Engineer: The target is a Gat-family PTS system IIB component from Eubacteriaceae: MAKKILVACGTAIATSTVVAKKIEKICKEKGIDCMTVQCKASEALSKAKTLKPDVIVSTTQIPEGSGVPVINGRSFLTGVKLQETIDELMEVLGK

The starting minibinder is: GLTDEDIENMTKEEMQAFIRRNEDKYDRVADKAENGELDDEEDARFFRDTMKVQERLAELDPDDGGDEYRARKAYFRAQRRAIRRL

Predicted complex (target, then binder):
């Protein structure tokens, strides 16, 4: 059963692609079957209602009310707190 | 602020420590920059300095390749444009 990951970014959509590819690589290494979907952060709440993702990974703040965990995606771009962010993501996805 | 020479003289570990030490402030300022709300000169200088360190660390990343490398460059370019408006 594939886990659904919504990857959201602010003004530059290319950053969600970097984050999505890094997440897919990590999931492959951990043996987790996942799919990623990318959107703008302004669209994240509406996209989450249709996609019903297991987690949102966002490079910027999104409005409350998604109903799913939201993880700070900037760590995947900068490397800062990366292991902590991976651990949080794995907990949400795999327990 | 940090010059290019300052950053060139930092070790990878020093750059990581700098970023770790300032991560909470960076998150707040980065949110402002991504939303077009960064208008404070001190915050802009901090963001610019931190971004230079992040760019240098990305250049040292041995796992960088095609699309990932281009996307990282696009991210840093977009952030540089945001602070140039100030």
């Amino acid at each position: 059963m594939a886990k659904k990951i919504l990857v959201a970014c602010g003004t530059a959509i290319a950053t969600s692609t970097v984050v999505a590819k890094k997440i897919e690589k990590i999931c492959k290494e951990k043996g987790i079957d996942c799919m990623t979907v990318q959107c703008k952060a302004s669209e994240a709440l509406s996209k989450a209602k249709t996609l019903k993702p297991d987690v949102i990974v966002s490079t910027t703040q999104i409005p409350e009310g998604s109903g799913v965990p939201v993880i700070n995606g900037r760590s995947f771009l900068t490397g800062v707190k990366l292991q902590e962010t991976i651990d949080e993501l794995m907990e949400v996805l795999g327990k | 602020g940090l010059t290019d020479e300052d950053i060139e003289n930092m070790t990878k570990e020093e750059m990581q420590a700098f970023i770790r030490r300032n991560e909470d402030k960076y998150d707040r300022v980065a949110d402002k920059a991504e939303n077009g709300e960064l208008d404070d000169e001190e915050d802009a200088r901090f963001f610019r300095d931190t971004m230079k360190v992040q760019e240098r660390l990305a250049e040292l990343d041995p796992d960088d390749g095609g699309d990932e490398y281009r996307a990282r460059k696009a991210y840093f370019r977009a952030q540089r444009r945001a602070i140039r408006r100030l």

Where do they meet?

Analyst: Binder helices 2 and 4 supply most contacts, reaching the target's T15, T59, T60 and the stretch from R74 to E84. Every structure and binding outcome here is computed, not measured.

Engineer: Would a variant with binder mutations R20Q, D63N and D67S be preferred over the start?

Analyst: No, the start is predicted to bind better and stays our template. The variant has no reliable pose. Only R20, in helix 2, had a steady contact, so losing its salt bridge to target E84 may matter.

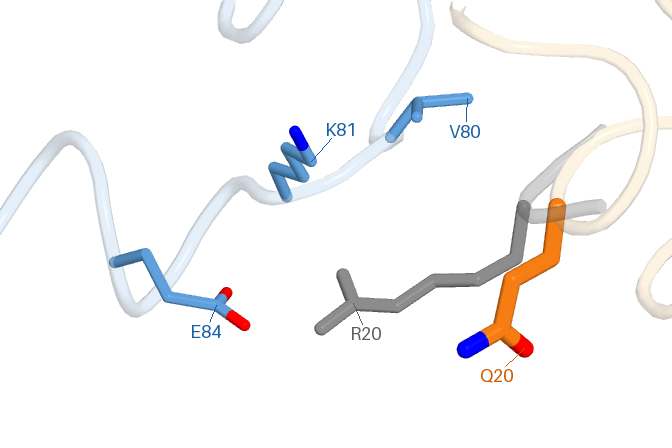
R20Q near target V80, K81 and E84, with the old side chain gray, the new orange and target residues blue. Here and below, any dashes link polar atoms that lie close in one sampled model; the text goes by what most predictions agree on, which may be fewer bonds.

Engineer: Do D27E and F47L enhance binding?

Analyst: Yes, greatly, by prediction, and this becomes the template. In helix 2, the longer E27 keeps the salt bridge to target R74 and trades a backbone hydrogen bond there for a hydrogen bond to N72. Binder N35 also gains a hydrogen bond to T60. Position 47 makes no steady contact, though neither mutation is isolated.

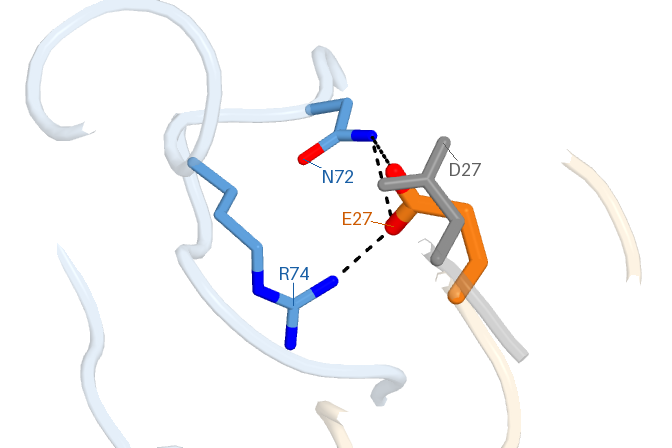
D27E with target N72 and R74.

Engineer: Is binding preserved with E23S, E34D and D67E?

Analyst: No, predicted binding falls sharply. In helix 2, S23 loses the salt bridge to target K81, while D34 keeps R74 but loses backbone hydrogen bonds to A12 and I13. A new bridge from E67 to target K21 apparently cannot compensate.

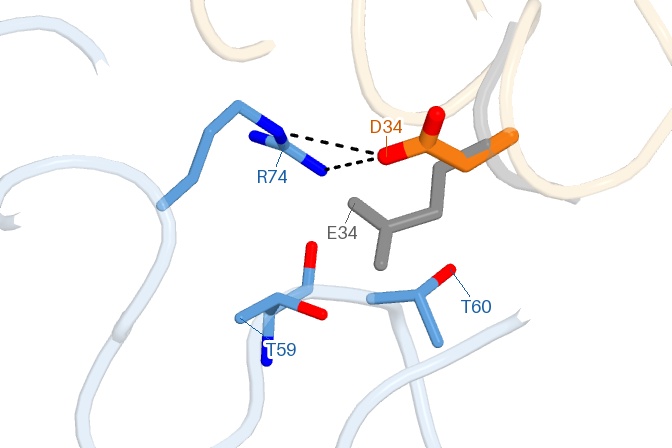
E34D with target T59, T60 and R74, the old binder overlaid on the new pose.

Engineer: Would I19V, R72I and Y75K be preferred?

Analyst: No, the template is predicted to bind far better, and the variant's placement is uncertain. Binder I19 touched target V80, and R72 touched T78. Y75, in helix 4, lay against I13, T15, R74, L77 and T78, hydrogen-bonding to R74. Lysine would replace that ring with a positive charge near arginine.

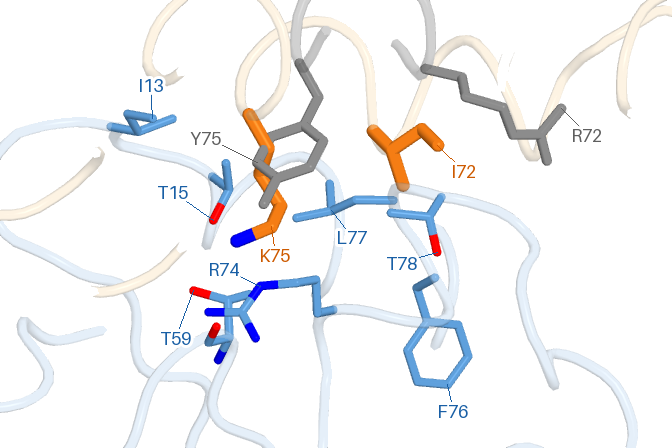
Y75K and R72I on the earlier pose, near target I13, R74, L77 and T78.

Engineer: Do E23L, E68F and Y75W enhance binding?

Analyst: No, it is predicted to be much diminished, with no dependable pose. Leucine cannot pair with target K81, phenylalanine removes an acid beside K22, and tryptophan may not fit the tyrosine's place.

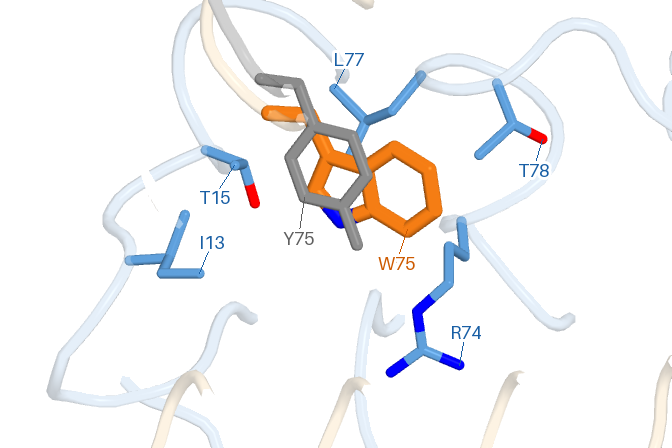
Y75W on the earlier pose, near target I13, T15, R74, L77 and T78.

Engineer: Is binding preserved with E34D, E41P and D67E?

Analyst: Preserved and improved in the prediction, so these carry forward. D34 keeps its R74 bridge and makes backbone hydrogen bonds to target T11, A12 and I13. P41 has no steady contact, and E67 only grazes K25. E34D and D67E also appeared in an earlier losing variant, suggesting that E23S hurt there, P41 helps here, or both.

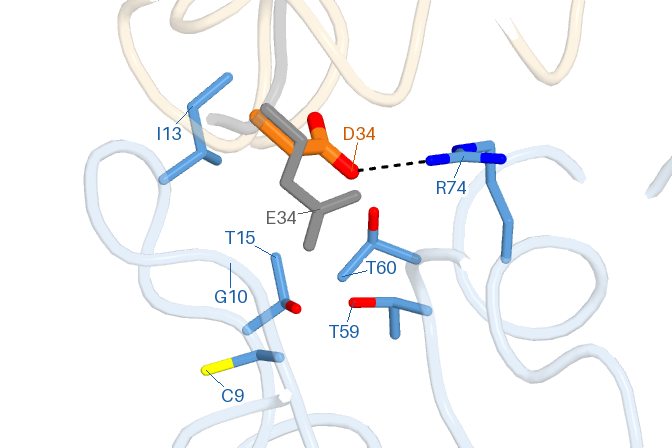
E34D with target G10, I13, T59, T60 and R74.

Engineer: Would I19V, D34M and A71T be preferred?

Analyst: No, predicted binding is far weaker, and no pose is convincing. Methionine removes a charge partner for target R74, valine shortens the side chain against V80, and threonine adds bulk near V18. Any could contribute.

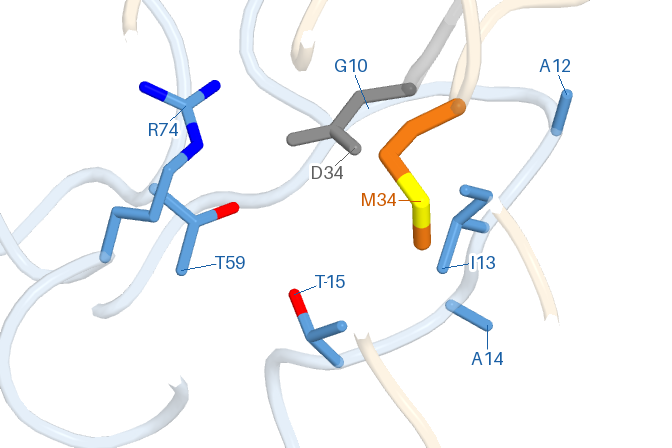
D34M on the earlier pose, near target A12, I13, T59 and R74.

Engineer: Do A30D, D31T and A78P enhance binding?

Analyst: No, it drops steeply in the model, and the binder shifts. D30 gains a salt bridge to target R74, but E27 and position 31 lose theirs, and T31 loses T60. Proline gives up the packing on target I13 and may distort helix 4.

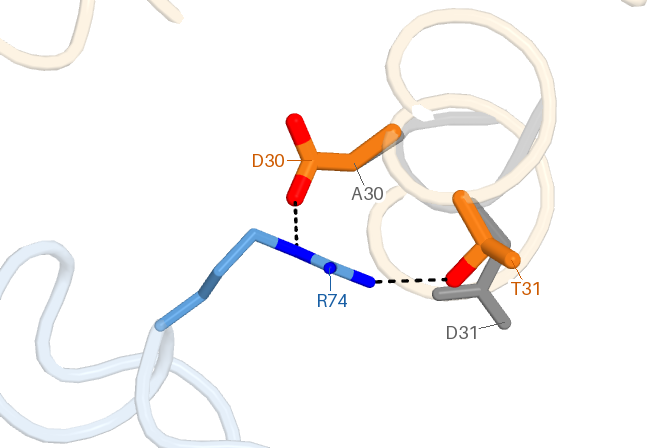
D31T and A30D with target R74, the old binder overlaid on the new pose.

Engineer: Is binding preserved with K25R, D31N and Q54N?

Analyst: No, it is expected to be much reduced, with the docking unresolved. Asparagine keeps D31's shape but lacks the charge for target R74. In helix 3, N54 may fall short of T78 and V80, which Q54 touched. Binder K25 had no steady contact.

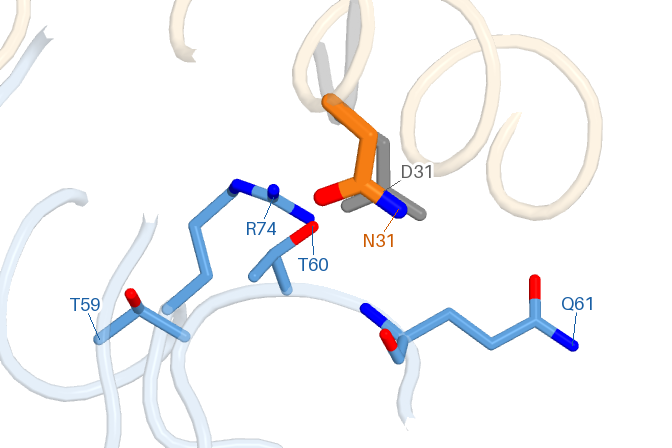
D31N on the earlier pose, near target T59, T60, Q61 and R74.

Engineer: Would E23D, E68Q and Y75F be preferred?

Analyst: No, the model strongly favors the template. D23 and Q68 still touch target K81 and K22, respectively, but without salt bridges. F75, lacking the hydroxyl, loses the R74 hydrogen bond and its packing on I13 and T15 as the pose shifts.

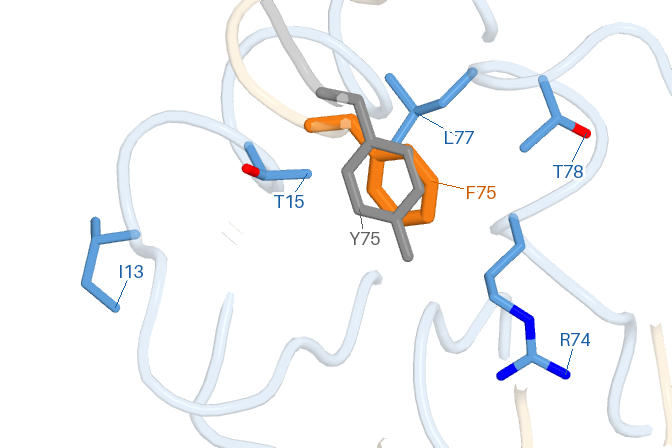
Y75F with target I13, T15, R74, L77 and T78.

Engineer: Do A33P, R72L and Y75M enhance binding?

Analyst: No, predicted binding is far poorer, without a trustworthy pose. Methionine lacks tyrosine's ring and hydroxyl, leucine replaces an arginine resting on target T78, and proline may disturb helix 2 beside A12 and I13.

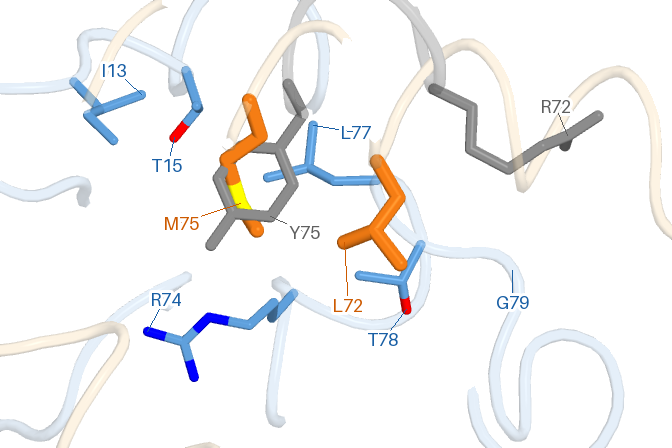
Y75M and R72L on the earlier pose, near target I13, R74, L77 and T78.

Engineer: Is binding preserved with E23S and Y75F?

Analyst: No, the prediction is weaker. The binder shifts, and D24 takes over E23's bridge to target K81. F75 again loses I13, T15 and the R74 hydrogen bond, which suggests the hydroxyl helps seat the ring.

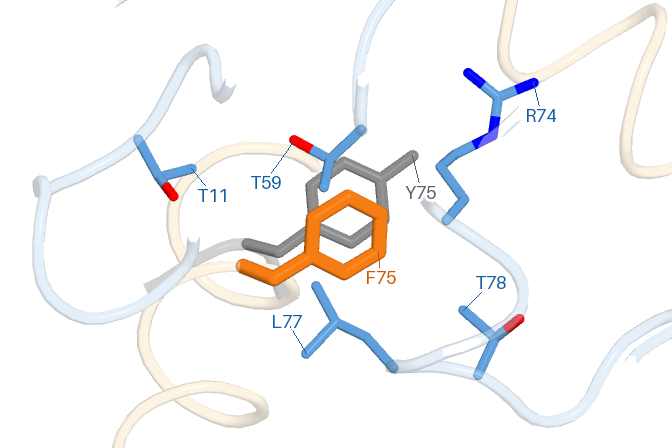
Y75F with target R74, L77 and T78, the old binder overlaid on the new pose.

Engineer: Would A30W and E68R be preferred?

Analyst: No, the template is predicted to be far stronger, and the variant finds no clear pose. Tryptophan may crowd target R74, where the small alanine packed. Arginine in helix 4 turns the K22 salt bridge into a likely repulsion.

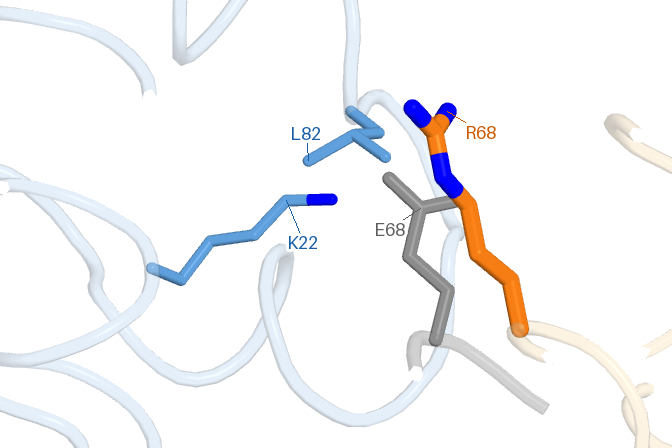
E68R on the earlier pose, near target K22 and L82.

Engineer: Do E42D, K52R and D64I enhance binding?

Analyst: Yes, predicted binding improves, making this the template. Positions 42 and 52 in helix 3, and 64 in a loop, never steadily touch the target. E68 loses packing on K22 but keeps its bridge. The contacts don't explain the gain.

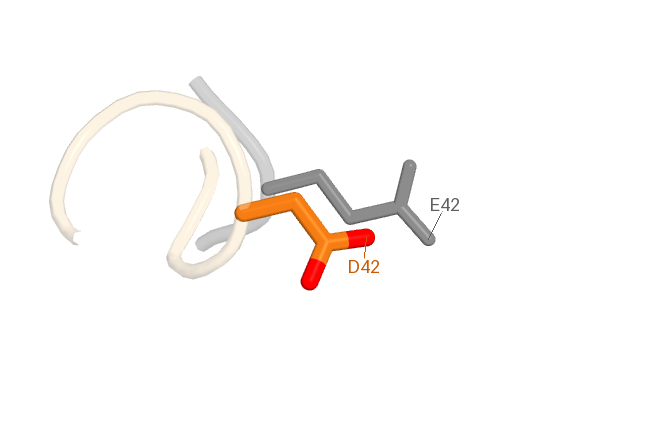
E42D, with no target residue close enough to draw.

Engineer: Is binding preserved with D31E, E68A and Y75F?

Analyst: No, it is modeled as much weaker, with no settled pose. E31 keeps its charge but may be too long for target T60 and R74. Alanine cannot bridge to K22, and the tyrosine hydroxyl is gone again.

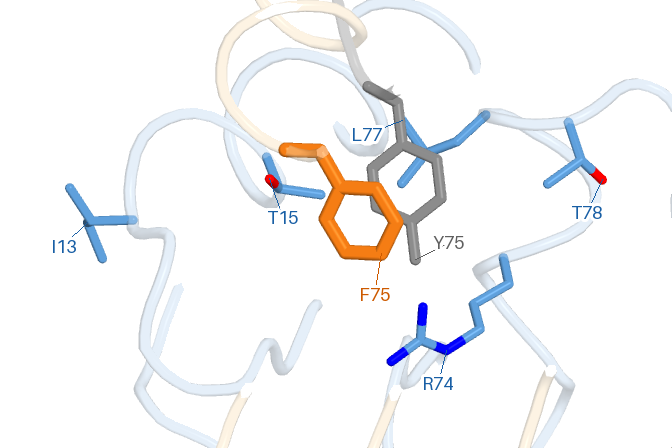
Y75F near target I13, T15, R74, L77 and T78.

Engineer: Would D31S, E68L and Q79W be preferred?

Analyst: No, predicted binding is far worse, and the pose is again doubtful. Serine and leucine remove the acids paired with target R74 and K22, while tryptophan adds bulk where Q79 only brushed I13.

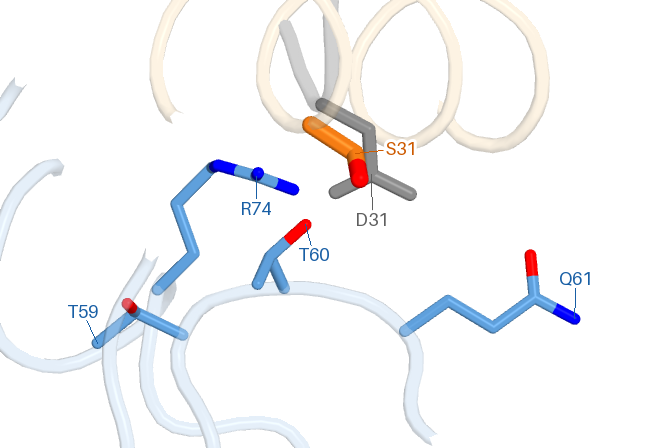
D31S on the earlier pose, near target T59, T60, Q61 and R74.

Engineer: Which design is best overall?

Analyst: The one carrying D27E, F47L, E34D, E41P, D67E, E42D, K52R and D64I. It has a confident modeled interface and is predicted to bind far better than the start: GLTDEDIENMTKEEMQAFIRRNEDKYERVADKADNGELDDPDDARFLRDTMRVQERLAELDPDIGGEEYRARKAYFRAQRRAIRRL

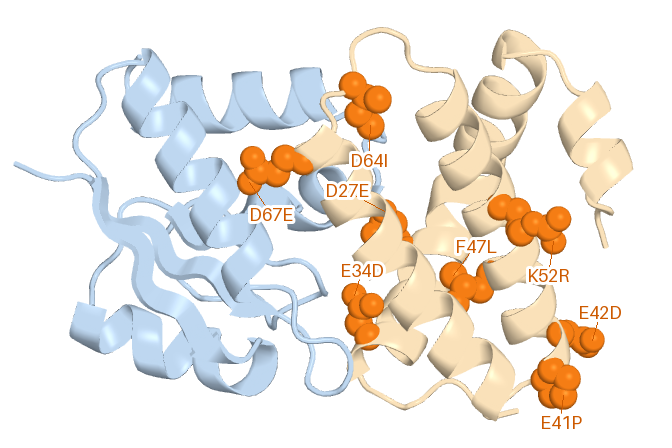
The final complex, target pale blue and binder pale orange, with side chains changed from the start as orange spheres.

Engineer: What does this target want from a binder?

Analyst: The predictions favor acids around target R74: binder E27, which also reaches N72; D31, which also holds T60; and D34, whose backbone meets the T11 to I13 loop. Glutamates at binder 23 and 68 pair with target K81 and K22. Tyrosine at 75 spans I13, T15, R74, L77 and T78, while I19 and Q54 cover V80, and small alanines at 30 and 78 fit against R74 and I13.

The predictions discourage neutralizing or reversing those acids, replacing Y75 even with phenylalanine, and putting bulky residues or prolines at the interface. Because the mutations came in groups, each single-position preference remains an inference.